Engineer: What surface of the target does this nanobody cover?

Analyst: A patch of beta strands and adjoining loops, mixing hydrophobic and charged residues, on a von Hippel-Lindau disease tumour suppressor beta domain-containing protein from Alcaligenaceae. All structures and outcomes here are computed, not measured, and real binding may differ.

Engineer: The target sequence is: MKRSLPVLPCEHEASLASIESHTPTEVTFLNDSDERVTVYWLGFDGNRVKYMDLAAGGSYRQQTYLSHPWVVAGANDRCLGLYLPRATRGVAVVGSPATR

The starting nanobody, numbered sequentially rather than by an antibody scheme, is: QVQLVESGGGLVQAGGSLRLSCAASESIDSFQSMGWFRQAPGPEREFVATIIIDLDDTYYRNSVKGRFTISRDNAKNTVYLQMNNMKPEDTAVYYCAAQPRVSEGVRYVEFYWGQGTQVTVSS

Structure prediction before any mutation:
Amino acid sequence: MKRSLPVLPCEHEASLASIESHTPTEVTFLNDSDERVTVYWLGFDGNRVKYMDLAAGGSYRQQTYLSHPWVVAGANDRCLGLYLPRATRGVAVVGSPATR
Amino acid sequence: QVQLVESGGGLVQAGGSLRLSCAASESIDSFQSMGWFRQAPGPEREFVATIIIDLDDTYYRNSVKGRFTISRDNAKNTVYLQMNNMKPEDTAVYYCAAQPRVSEGVRYVEFYWGQGTQVTVSS
């Protein structure tokens, strides 16, 4: 069973925001890139809220909810990918090729 | 203070195999992840493989998928990197890394590092 969350294109960020949800879940963020990245929650207003800086190869578990999008950004806060949590625990892998 | 000790490095011919070991001074289950990085001549260590401990999920750099396998032995507090079908471009100093679990309020991730073990693959 694949735990990796699909990465959504960054062009979608402007149209995404958290929607109130009563379904808790969890995402593990793994930085599989060669650069430091920042993990942001997209709040109910669609604005980024910083949660974590991840060194290359770093990971951490993030409690969240269904319908709460997350943004991972690289240098100069450039979006690298968007992630939507799933009902089962998943892994947001940053910087890996799509061939996972 | 966590200590990580690598062993098993050395010289191998292309196509050969080596197994690296990393013994931790604490239980593996106390970490968020454990894994391996490597550094060839150049400025940066590159990610090789990791285990996310709670999920028991493994992730690999694309250039080593299918050739390298990361595994653990909790009873020995040890993580292994089995390296098969080795290539000259795998030549590097290999470092074990352990990531502590992130506490509430912590906004960055750091690693504990081993001393490194040299791996050299000859033609």

What does R107→T/Y108→T/F111→A do in CDR3?

Analyst: It ranks far better and is carried forward. The start has no reliable placement. Now T107 hydrogen-bonds backbone to backbone with target D53, T108 rests against D53, and A111 meets target G57. Smaller side chains may let the loop approach the strand, though no mutation earns individual credit.

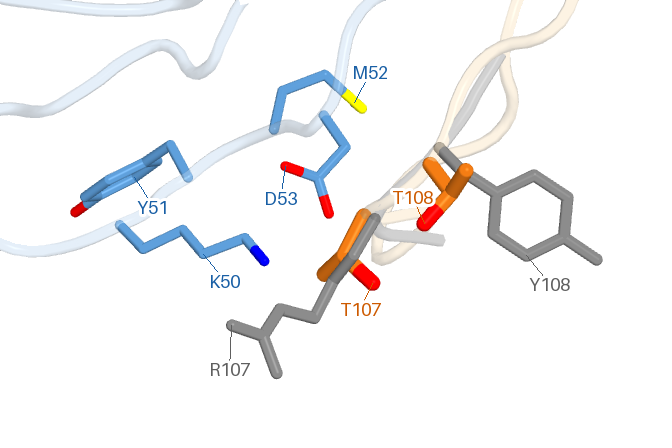
R107→T/Y108→T near target Y51, M52 and D53, with old side chains gray, new ones orange and target residues blue. Throughout, dashed lines are the polar contacts of just the one model drawn; some don't hold up in repeat predictions, and the text doesn't count them.

Engineer: And L55→S/D57→Y in CDR2, with V109→A?

Analyst: It ranks far worse than the best design so far, with no dependable pose. L55 lies against target R3 and R89, D57 forms a salt bridge with R3, and V109 covers target M52 and L54. Losing both charge and hydrophobic bulk plausibly costs the fit.

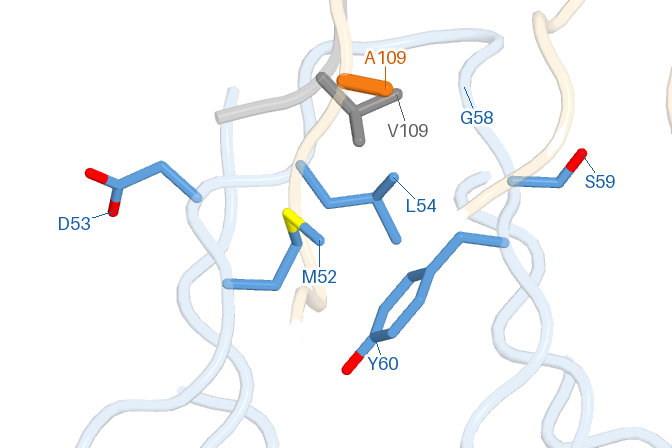
V109→A overlaid on the earlier pose, near target M52, L54 and Y60.

Engineer: What about Y59→I/T107→P/A111→G?

Analyst: The variant underperforms badly in silico and cannot be placed reliably. CDR2's Y59 spans target L30, V91 and V93, which isoleucine may cover poorly. Proline lacks a backbone NH and could disturb the pairing with target D53, while glycine removes the methyl beside target G57.

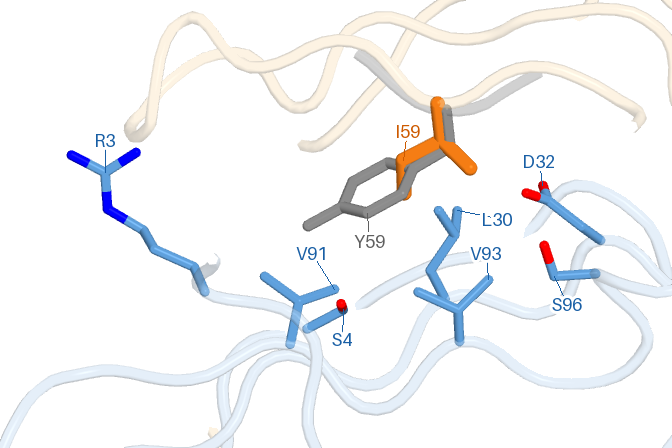
Y59→I on the earlier pose, beside target L30, V91 and V93.

Engineer: How does Q99→L/T107→Y fare?

Analyst: It is predicted to bind far worse, and its position becomes uncertain. Q99 in CDR3 sits against target G58 and S59, where leucine offers no side-chain hydrogen bonds. T107's contact is through its backbone, so any harm from tyrosine may be indirect.

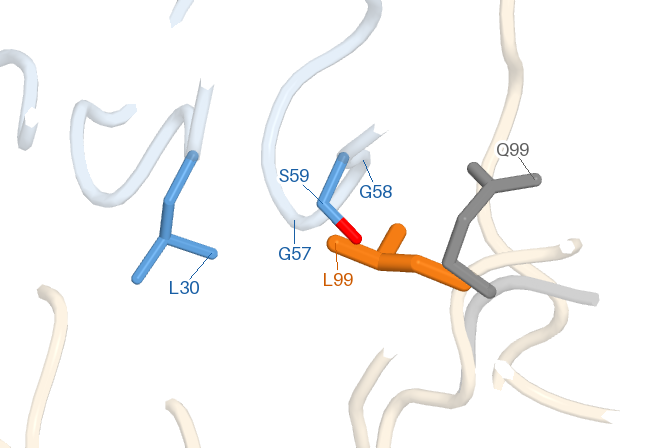
Q99→L superimposed on the earlier pose, by target G57, G58 and S59.

Engineer: Is T50→S/Y59→L tolerated in CDR2?

Analyst: No, it ranks far worse, without a settled pose. T50 touches target L30 and hydrogen-bonds to target D32. Serine keeps the hydroxyl but drops a methyl, and leucine replaces Y59's broad ring, so together they may leave L30 poorly covered.

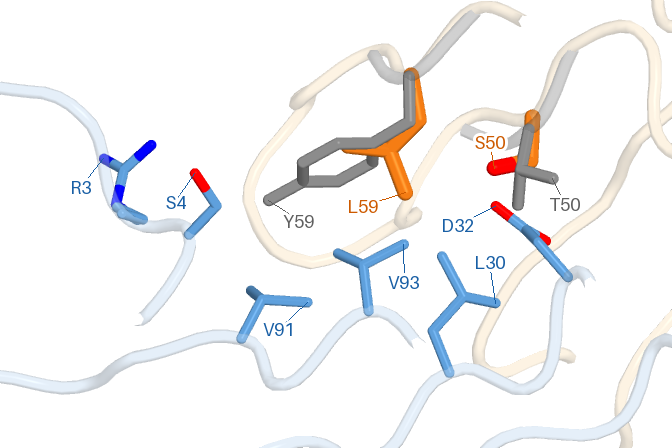
T50→S/Y59→L on the earlier pose, near target L30, D32 and V91.

Engineer: What happens with S33→E/Q99→K?

Analyst: The pair is predicted to be strongly deleterious, and no clear pose emerges. Binder S33 in CDR1 hydrogen-bonds to target S59, which Q99 also touches. Long, charged side chains may be hard to accommodate there.

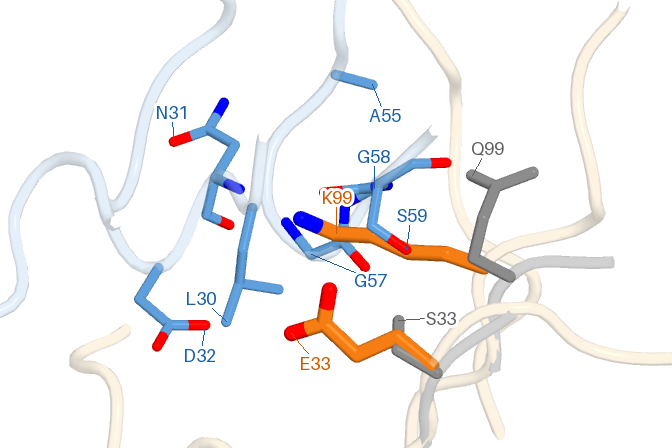
S33→E/Q99→K laid onto the earlier pose, near target D32, G58 and S59.

Engineer: And S33→T/T50→Y/L55→I?

Analyst: It ranks far worse, although it has a pose. T33 keeps the bond to target S59. Y50 still touches target L30 but loses the hydrogen bond to D32, and I55 keeps target R89 but loses R3. Binder F37 leaves D32 and I52 leaves L30, while F47 gains L30 and Q32 shifts toward target Y60 and R61. The bulky tyrosine may force this rearrangement.

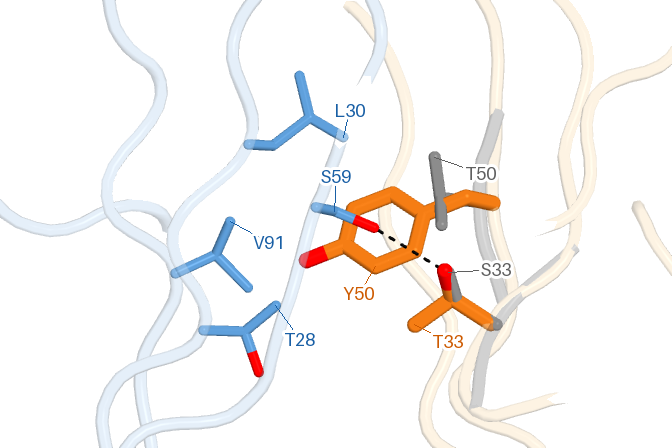
T50→Y/S33→T, with the old binder laid onto the new pose, near target L30, S59 and V91.

Engineer: What about D54→Y/Y59→N/A111→Y?

Analyst: Predicted binding is far worse, with no trustworthy placement. Tyrosine cannot replace the salt bridges from CDR2's D54 to target R61 and R89. Asparagine at 59 suits the hydrophobic patch poorly, and a ring at 111 may crowd target G57.

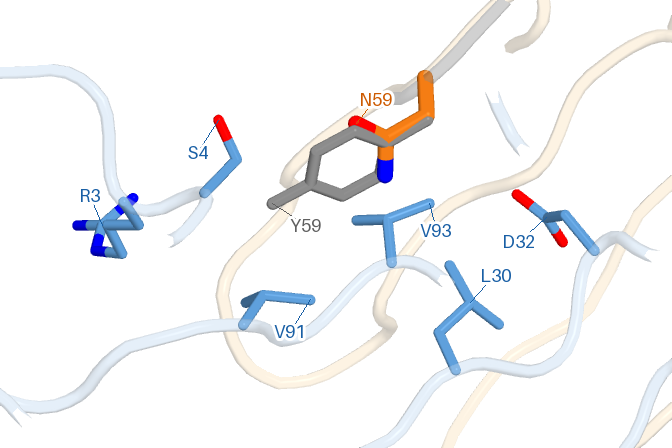
Y59→N over the earlier pose, facing target L30, V91 and V93.

Engineer: What does Q32→E/Q99→N do?

Analyst: It is predicted to be neutral and is not kept. CDR1's Q32 touches target S59 and R61, whereas E32 touches Y60 and forms salt bridges with R61 and R89. N99 keeps target G58 and trades S59 for a hydrogen bond to G57's backbone. Binder V109 gains Y60, but F37 loses target D32 and A111 loses G57, so gains and losses may cancel.

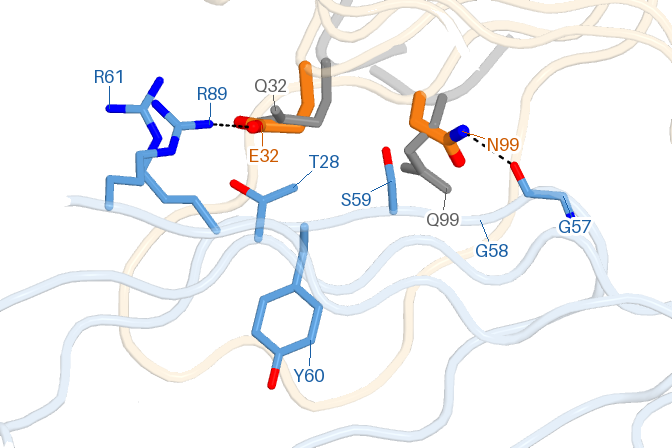
Q32→E/Q99→N among target G57, Y60, R61 and R89.

Engineer: And Y59→R/E110→M/A111→N?

Analyst: This ranks far worse and lacks a reliable pose. Arginine brings charge to Y59's hydrophobic patch, and asparagine adds bulk beside target G57. E110 only grazes target A55, so its contacts explain little.

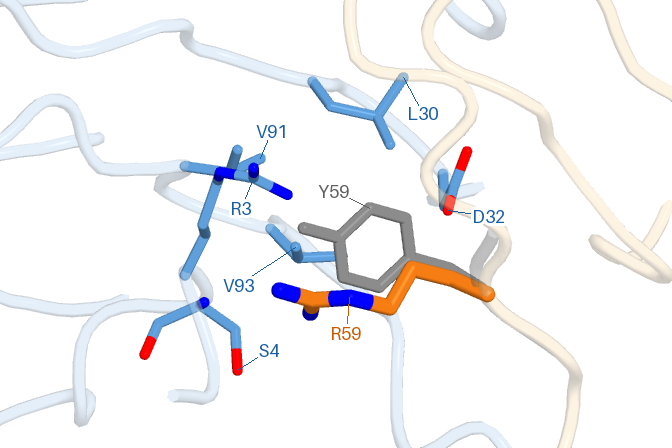
Y59→R on the earlier pose, near target R3, L30 and V91.

Engineer: How about D54→S/V106→R/T107→N?

Analyst: It underperforms by a wide margin in silico, with an unresolved placement. Serine gives up D54's salt bridges, a likely cost. V106 merely brushes target Y51 and M52, and asparagine could retain T107's backbone bond, so their roles are unclear.

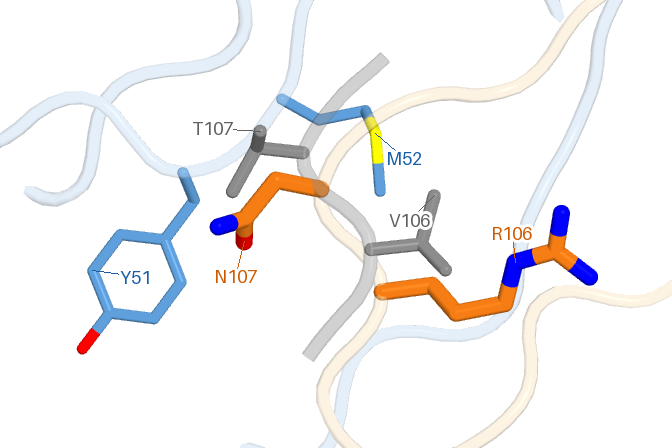
V106→R/T107→N overlaid on the earlier pose, beside target Y51 and M52.

Engineer: What about S33→G/Q99→L?

Analyst: It is predicted to bind far worse, with no firm pose. Glycine removes the hydroxyl available to target S59, and leucine removes the neighbouring amide, possibly leaving that polar spot without partners.

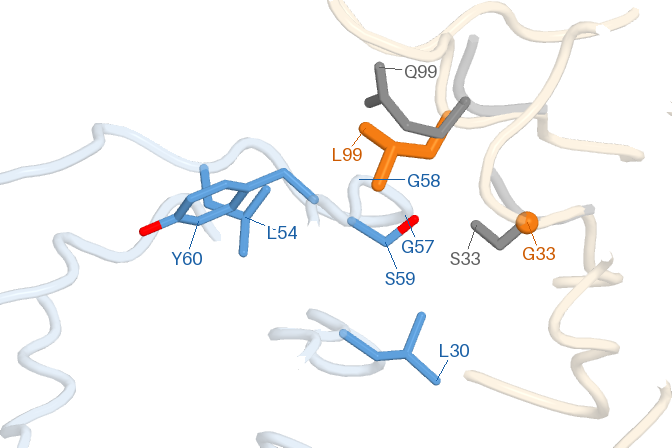
S33→G/Q99→L on the earlier pose, around target G58 and S59.

Engineer: And S33→F/T108→F/A111→S?

Analyst: The ranking is far worse and the placement uncertain. Phenylalanines replace small hydroxyl-bearing residues beside target S59 and D53, where they may be too bulky or nonpolar. Serine's effect beside target G57 cannot be separated out.

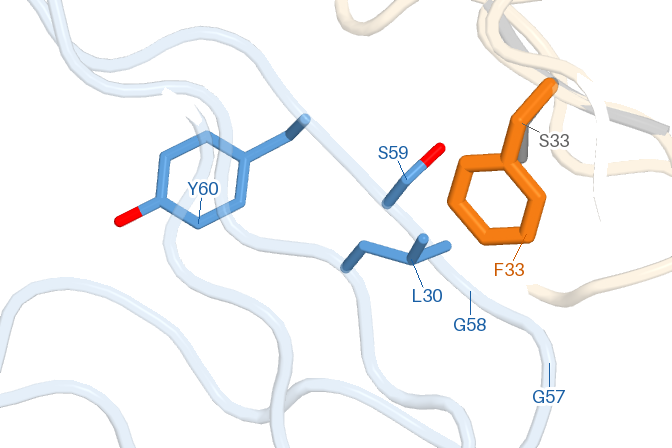
S33→F superimposed on the earlier pose, near target L30 and S59.

Engineer: How does S33→G/V102→E/T107→I fare?

Analyst: It is predicted to be strongly deleterious, leaving no credible pose. Besides losing S33's hydroxyl, it puts a charge where CDR3's V102 rests on target Y60. Isoleucine keeps T107's branching but lacks its hydroxyl, with unknown effect.

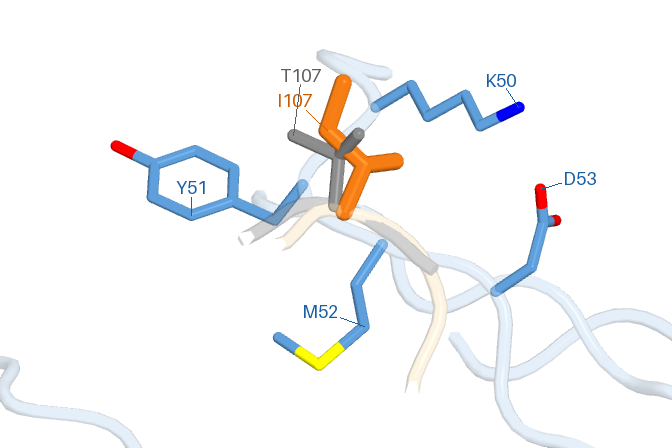
T107→I beside target Y51, M52 and D53.

Engineer: What does Q32→E/V109→L do?

Analyst: It outperforms the best design so far in silico, and both mutations carry forward. E32 keeps target S59 and R61, adds Y60, and forms salt bridges with R61 and R89. L109 retains target M52 and L54 and the backbone bonds to D53 and A55, while also reaching Y60. Either charge pairing or added packing could explain the gain.

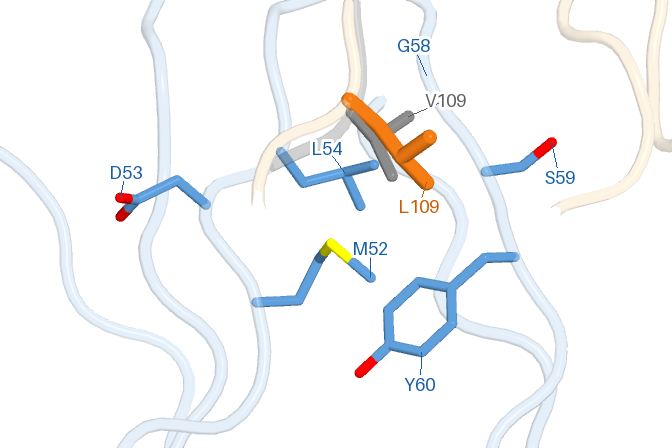
V109→L near target M52, L54 and Y60.

Engineer: And Q99→S/V106→T/L109→V?

Analyst: It ranks better and becomes the best design so far. S99 keeps target G58 and hydrogen-bonds to S59's backbone, and T106 sits more fully against target M52. V109 gives up target Y60 but keeps its other contacts, while E32 loses its bridge to R89. The changes at 99 and 106 may outweigh those losses.

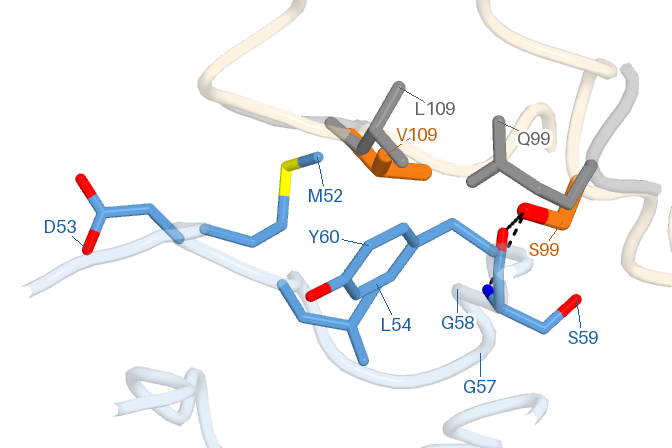
L109→V/Q99→S near target M52, L54, G58 and S59.

Engineer: What about S33→R/L55→T/T106→Q?

Analyst: It ranks worse. R33 trades the hydrogen bond to target S59 for one to G57's backbone, a salt bridge with D32 and packing against L30, G57 and S59. Binder S99 and V102 also gain contacts. However, T55 loses target R89, Q106 hardly reaches M52, I52 leaves L30, and D54 loses its bridge to R89. The new contacts apparently fail to compensate.

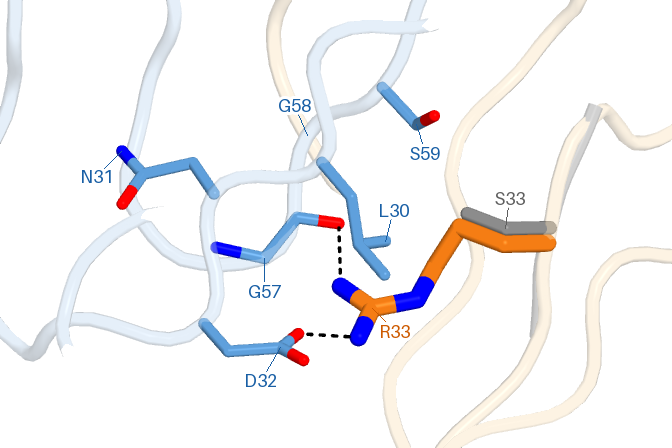
S33→R near target L30, D32, G57 and S59.

Engineer: Which design is best overall?

Analyst: The one carrying Q32→E/Q99→S/V106→T/R107→T/Y108→T/F111→A. It ranks far better than the start and has a confidently predicted interface.

Its sequence is: QVQLVESGGGLVQAGGSLRLSCAASESIDSFESMGWFRQAPGPEREFVATIIIDLDDTYYRNSVKGRFTISRDNAKNTVYLQMNNMKPEDTAVYYCAASPRVSEGTTTVEAYWGQGTQVTVSS

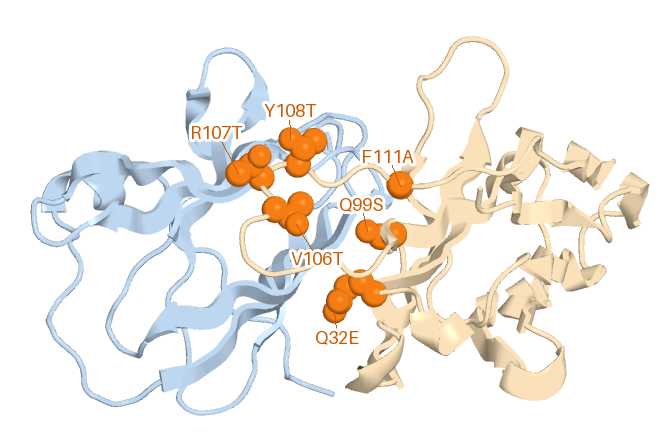
The final complex, target pale blue and binder pale orange, with side chains that differ from the start as orange spheres.

Engineer: So what does this target want from a binder?

Analyst: The predictions favor a CDR3 whose backbone pairs with target D53 and A55 through positions 107 and 109. They favor valine or leucine at 109 over target M52 and L54, threonines at 106 to 108, and alanine at 111 against G57. Small polar side chains at 33 and 99 suit target S59.

In CDR2, they favor T50, I52 and aromatic Y59 over the patch of target L30, V91 and V93, with T50 also bonding to target D32. Acidic D54 and D57 pair with target R61, R89 and R3, while L55 and E32 pack alongside. E110 pairs with target R36, and framework F37 and F47 rest on D32.

Since mutations come in groups, individual preferences remain inferences. The predictions argue against bulk at 33, 50, 107, 108 and 111, replacing Y59's ring, and removing CDR2's acidic charges.